# A helical minibinder against a cyanobacterial thioredoxin family protein

Target, a thioredoxin family protein from Cyanophyceae (possibly a single domain of it): MTSLELTPTAIGSYAPDFEIRGTDSEVHHLARYLEKFKAVAVVFMANTSTDVKMYIEQLKTLQNSLQGQGFTLIGINPHDGNQDPSESFENMKKFATEQKLNFPYLWDSTQDVTRSFGATKIPTVFLLDATSKVRYRGAIDDNSPTGVKEEYLVKAIAALLKGEEIETTTTEAVGSEVRWR

Starting design, a 66-residue minibinder: NEEARRARIERRYQARKARMRETREELRDELEAAEGDPRMERIIRLLLQILVILSQEDSRRYRASQ

Predicted starting complex, target first:
């Protein structure tokens, strides 16, 4: 199965569950997060992605500002450290420490979670509500060459937390390709 | 009893309100520190607006529960 055959998890459908290890050496269950939070954003990310590095401080600020409002991020790295040592679990731990991540950073070692979500670009975001339904998927923002004009993720989170309809539910993720085994 | 229940609800509301105030103050400090970084300034201002709205909704829900 190649990235050309993947279909992202549809808006309104249930997100794939997962139970995978994070850089904190703990196992993280999506279902347990959905019991605690009104909104969960799953961000597919990687250590060496320049696009991800561009967003890290923004994501940390988002996490810090909204976690008290029933929101959390969960980062997932889909890459195989055997194919790319810079994306190894050990280097994920180093990345999390150096960047001072304030959200879980999980390793999808089998790529099953990434495949089930249908993520093909890094970064790609899936915003989930408390009932495990996908409410937004795509890019963090429009990343326009003339300056960001559309804050897709933040506005989707705000709408969800306010109990309002999300105006833009899907966008095209832009970034490097997920590298499949 | 009813008096204890209302006191617990009040304490939780006040705690949420205090945490929100602290978060907004941290964001204002970050906004000042982000001078010259238009991407960060933009997102911080948006988050401040969002937090004000969420705080107002929480207050309305609390008042309605009294």

The site runs between two helical stretches of the target, one carrying Gln58, Thr61, Leu62, Ser65 and Leu66, the other Val154, Ala158, Leu161 and Lys162. Loops add Asp141, Asn143 and residues 148 to 151 at one end, and Gln69 at the other. The binder lays its second helix along this surface, while its first helix meets the rim at Thr61, Asn64 and Ser65. All structures and outcomes described here are computed, and none has been measured.

## The Glu151 loop and the Gln58 helix

The predicted verdict on R42S+I53L is binding about equal to that of the starting design. Binder Arg42, on helix 2, forms a salt bridge with target Glu151, and both packs against Val148 and Lys149 and hydrogen-bonds to their backbone. Serine only grazes Glu151. Farther along, Leu53 gives up most of the contact that Ile53 makes with target Lys162, and binder Glu57 no longer sits close to the like charge of target Glu164. The lost contacts are apparently dispensable or offset, and the starting design is retained.

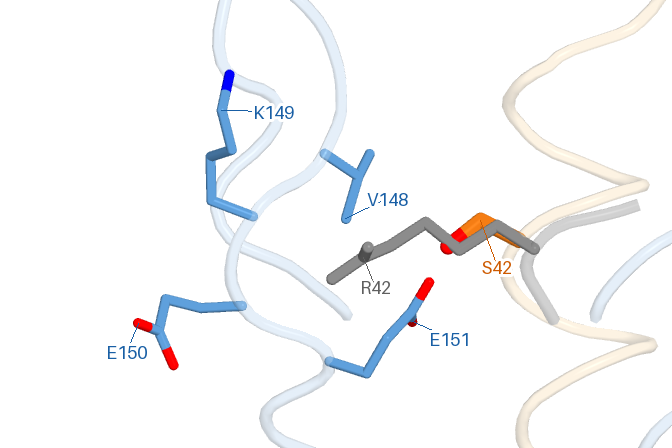
R42S beside target Val148, Lys149, Glu150 and Glu151, with the old side chain in gray, the new one in orange and target residues in blue. Only one of the repeated predictions is pictured each time, with dashes for its possible hydrogen bonds; the description keeps to bonds found in a majority of the models.

M40N+L51F, applied to the starting design, yields a far looser predicted binder. On helix 2, Met40 packs against target Glu57 and Gln58; asparagine keeps Glu57 and trades Gln58 for a hydrogen bond to Thr61. Phe51 presses on target Ser65, Leu66 and Gln69, which Leu51 only brushes. Meanwhile, binder Glu30 and Leu47 lose target Thr61, and binder Leu54 loses Gln69. The new contacts may displace better ones, although the two substitutions cannot be judged separately.

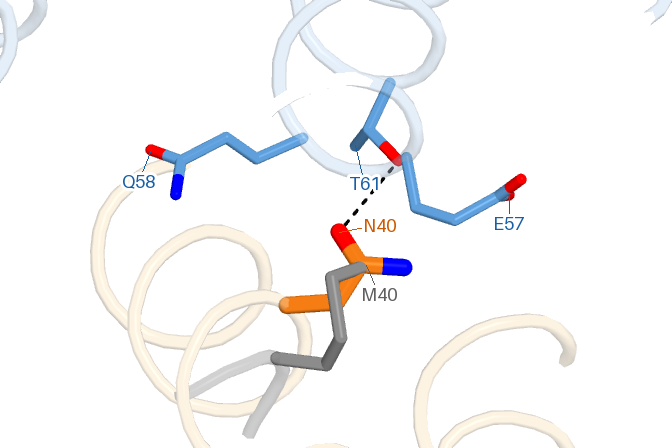
M40N with target Glu57, Gln58 and Thr61.

Per the model, L47F probably lowers affinity for the target by a large margin. Binder Leu47 lies in the middle of helix 2, against target Thr61, Leu62 and Leu66. With phenylalanine there, no reliable complex emerges. A rigid aromatic ring is plausibly too large for this space.

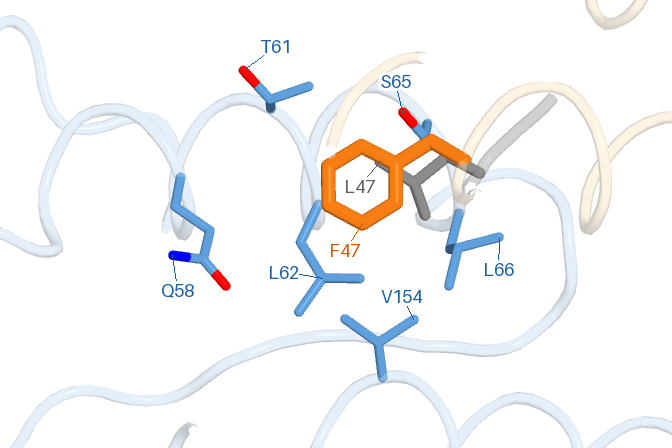
L47F among target Gln58, Thr61, Leu62, Ser65, Leu66 and Val154.

With E30Q+R42E, predicted binding deteriorates sharply, and the binder cannot be placed with confidence. Glu30, on helix 1, hydrogen-bonds to target Thr61, which glutamine could in principle also do. The charge reversal at binder position 42, opposite target Glu151, is the likelier cause, but this pair alone does not establish that.

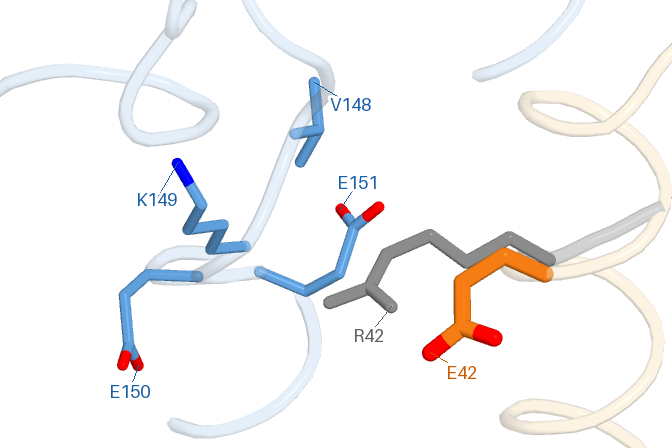
R42E near target Val148, Lys149, Glu150 and Glu151.

The M40R+V52L variant is dropped, as it is predicted to bind worse. Arginine at binder position 40 makes only glancing contact with target Glu57 and Thr61, in place of methionine's packing on Glu57 and Gln58. Neither valine nor leucine at position 52 touches the target consistently. A new hydrogen bond from binder Arg39 to target Tyr55 does not compensate, so the lost methionine packing is a reasonable suspect.

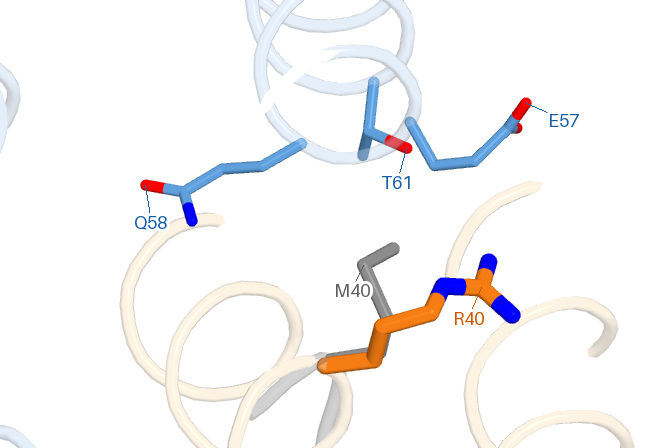
M40R with target Glu57, Gln58 and Thr61.

## The Val154 patch and its surroundings

The computed verdict on I43A+L46H is greatly reduced binding, with no dependable placement of the binder. Ile43 and Leu46, on successive turns of helix 2, both cover target Glu151 and Val154, and Ile43 also reaches Gln58. Alanine is much smaller and histidine more polar, so together they probably undo this nonpolar packing.

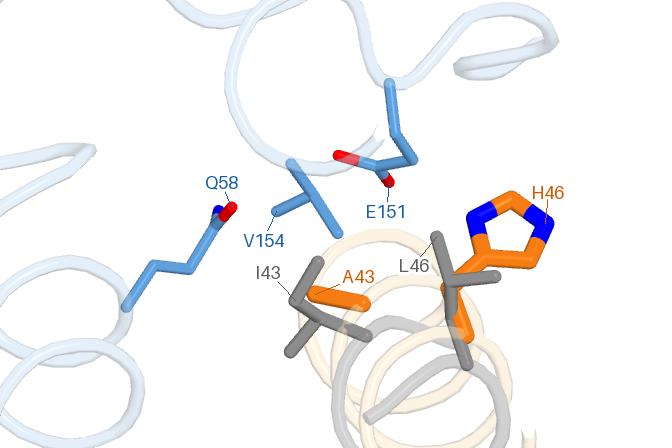
I43A+L46H facing target Gln58, Glu151 and Val154.

D29E yields a binder predicted to be about equivalent to the best design so far, and is not kept. This helix 1 position has no persistent target contact with either side chain, and the substitution preserves its charge.

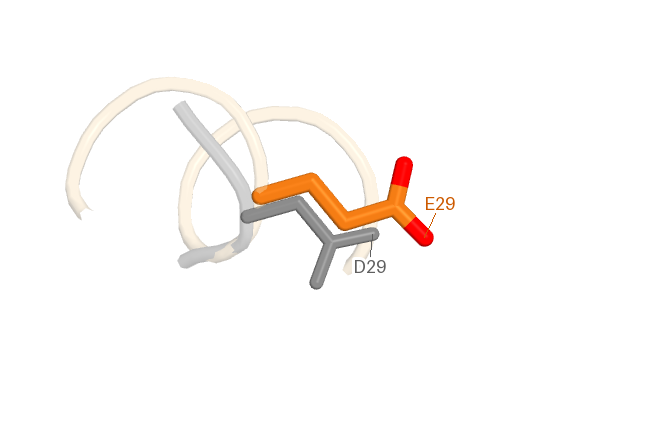
D29E, with no target residue near enough to be drawn.

According to the model, R42E on its own probably lowers affinity steeply. The salt bridge and loop contacts of binder Arg42 give way to a carboxylate close to target Glu151, and binder Arg39 loses its hydrogen bond to Asn143. This substitution is thus enough to account for the earlier E30Q+R42E result. Because the design with serine here holds its ground, repulsion explains the decline better than the absence of arginine does.

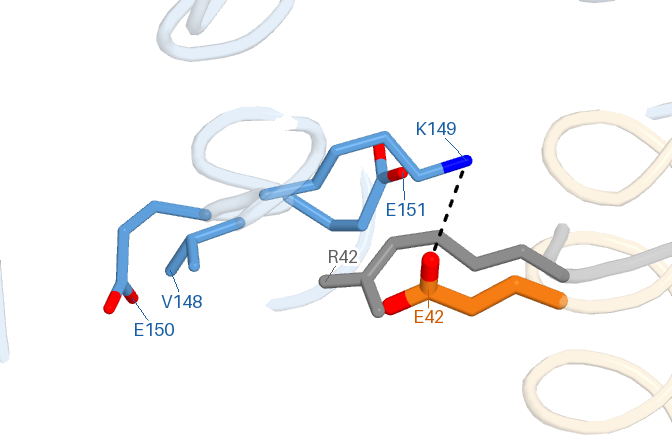
R42E opposite target Glu151, with Val148, Lys149 and Glu150 alongside.

## The surface from Leu62 to Lys162

With E57M, predicted binding improves, and this becomes the best design so far. Binder Glu57, toward the end of helix 2, packs on target Lys162 but lies near the negative charge of Glu164. Methionine keeps the packing without the charge, and suits the aliphatic stem of a lysine. Relief of repulsion may be only part of the reason, since R42S+I53L also separates these charges without a net gain.

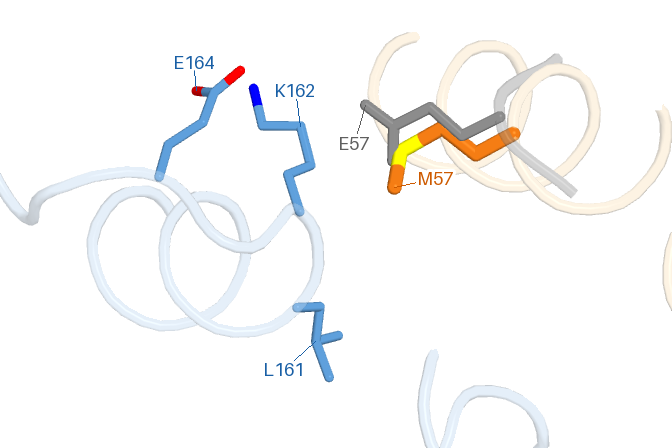
E57M beside target Leu161, Lys162 and Glu164.

The L47I+I50L variant, built on E57M, is predicted to bind better still and is carried forward as the best design so far. Binder Ile47 retains target Leu62 but gives up Thr61 and Leu66. Leu50 extends from Ala158, the partner of Ile50, to Leu66 and Lys162, and binder Arg39 gains packing on target Met54. The exchange of isomers seems to improve the fit at constant volume, with position 50 taking over Leu66. Neither substitution can be credited alone.

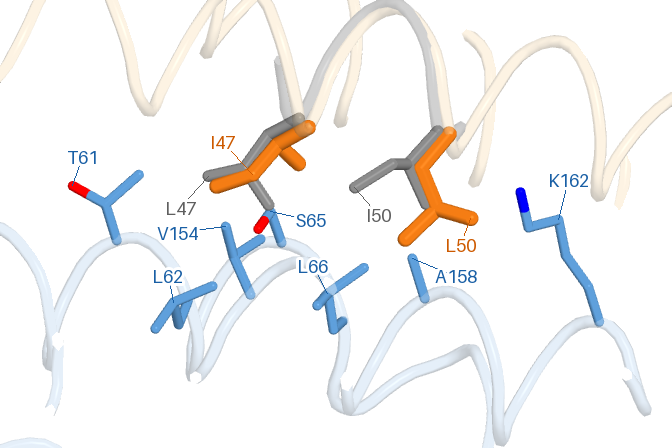
L47I+I50L among target Thr61, Leu62, Ser65, Leu66, Val154, Ala158 and Lys162.

The predicted verdict on M40K+L54Q is much weaker binding, and no trustworthy complex is obtained. Binder Leu54 packs on target Gln69, Leu161 and Lys162, while Met40 rests on target Glu57 and Gln58. Making both polar probably weakens the packing at two well-separated points of helix 2.

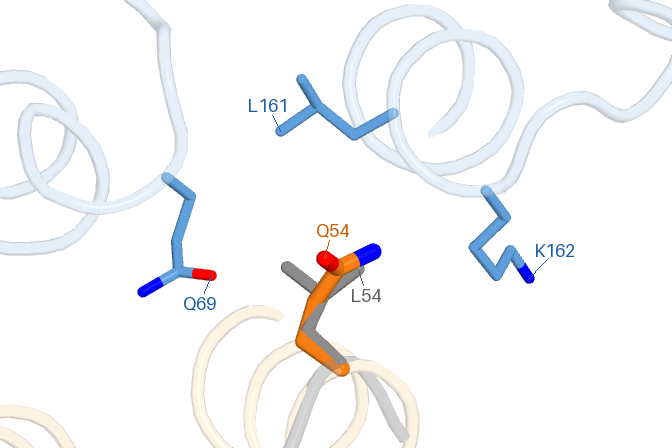
L54Q with target Gln69, Leu161 and Lys162.

## The Asn64 rim and the central helix contacts

E26H+I43N, applied to the best design so far, yields a looser predicted binder. On helix 1, His26 hardly reaches target Asn64, to which Glu26 hydrogen-bonds. Binder Asn43 keeps target Gln58 but loses Glu151 and Val154, and the neighbouring Arg42 loses its salt bridge, although Arg39 gains packing on Gln58. Uncovering Val154 is a plausible cost, but the change at the rim may contribute.

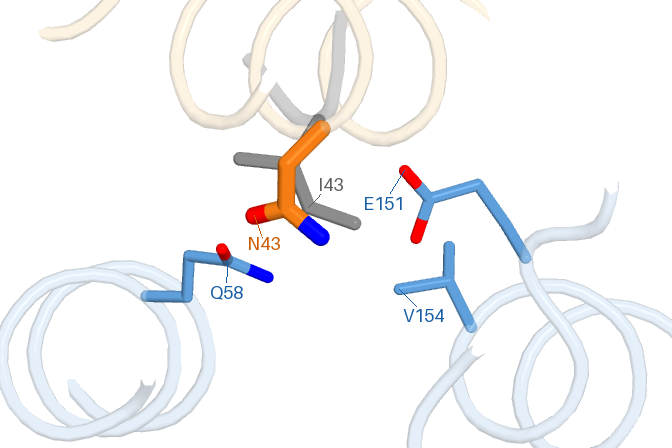
I43N facing target Gln58, Glu151 and Val154.

Per the model, E26R probably leaves affinity about where it is, so it is not adopted. Binder Arg26 still hydrogen-bonds to target Asn64, through that residue's backbone, and Ile47 gains contact with Thr61. This rim position appears to accept either charge.

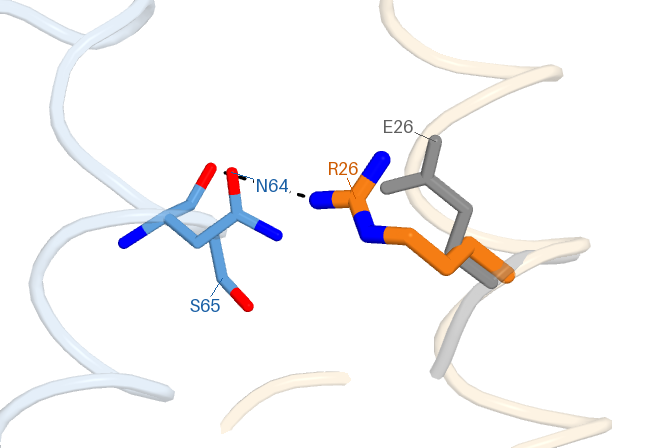
E26R next to target Asn64 and Ser65.

With R39E+I43D, predicted binding deteriorates severely, leaving no credible bound arrangement. Binder Arg39 packs on target Met54, forms a salt bridge with Asp141 and hydrogen-bonds to Asn143. Glutamate would oppose Asp141, while aspartate at position 43 would put a charge against Val154 and near Glu151. Either could be damaging.

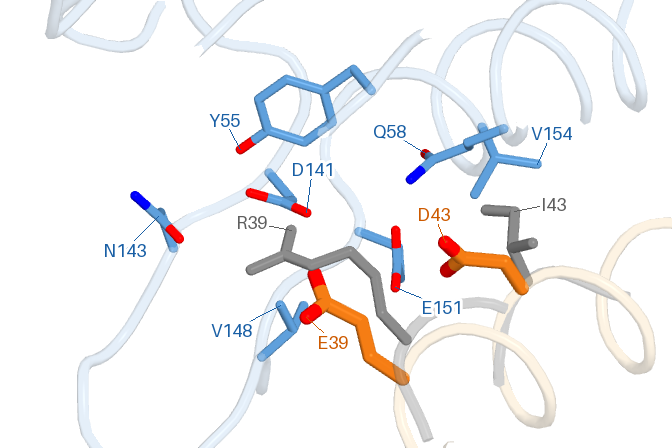
R39E+I43D laid onto the earlier design's pose, with target Tyr55, Gln58, Asp141, Asn143, Val148, Glu151 and Val154.

The I47M+L51F variant is predicted to bind far worse and is dropped. Binder Met47 reaches beyond target Leu62 to Ser65 and Leu66, and Phe51 spreads from Gln69 onto those same residues. Binder Leu50 loses Leu66, and Arg39 loses target Met54 and Asn143. Crowding that shifts helix 2 would explain this. Both designs containing L51F fare poorly, although each carries a second substitution.

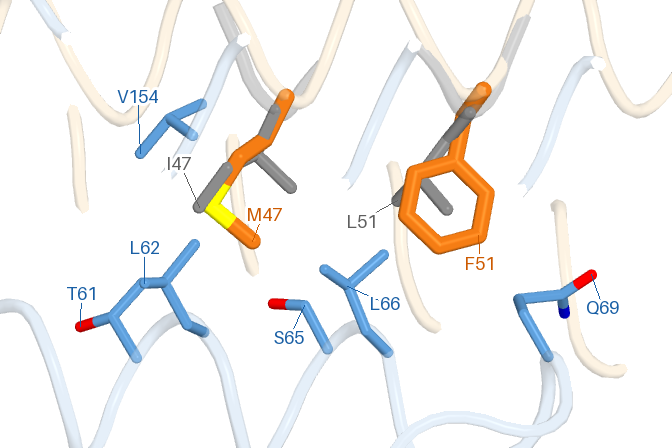
I47M+L51F among target Thr61, Leu62, Ser65, Leu66, Gln69 and Val154.

## The whole interface

The best design overall carries L47I+I50L+E57M. It is predicted to bind far better than the starting design, and its interface is modelled with confidence.

Final sequence: NEEARRARIERRYQARKARMRETREELRDELEAAEGDPRMERIIRLILQLLVILSQMDSRRYRASQ

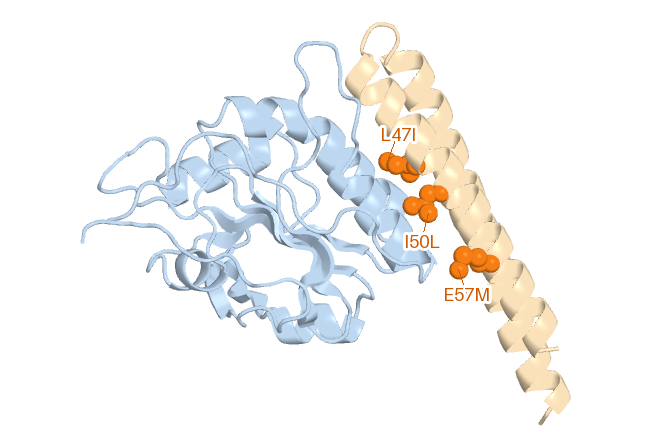
The final complex, with the target in pale blue, the binder in pale orange and the side chains that differ from the start as orange spheres.

The predictions favor a closely fitted aliphatic face on binder helix 2: Ile43 and Leu46 by target Val154 and Glu151, Ile47 on Leu62, Leu50 across Leu66, Ala158 and Lys162, and Leu54 on Leu161. Methionine suits position 40, against target Glu57 and Gln58, and position 57, against Lys162. Arg39 and Arg42 complement target Asp141 and Glu151, although serine appears tolerable at 42. On helix 1, position 26 accepts glutamate or arginine, and position 29 either acidic residue.

The predictions disfavor phenylalanine at binder position 47 and acidic side chains facing the target's carboxylates, most clearly at 42. On the weaker evidence of paired substitutions, they also disfavor phenylalanine at 51, glutamate at 39, alanine at 43, and polar or charged residues at 40, 43, 46 and 54.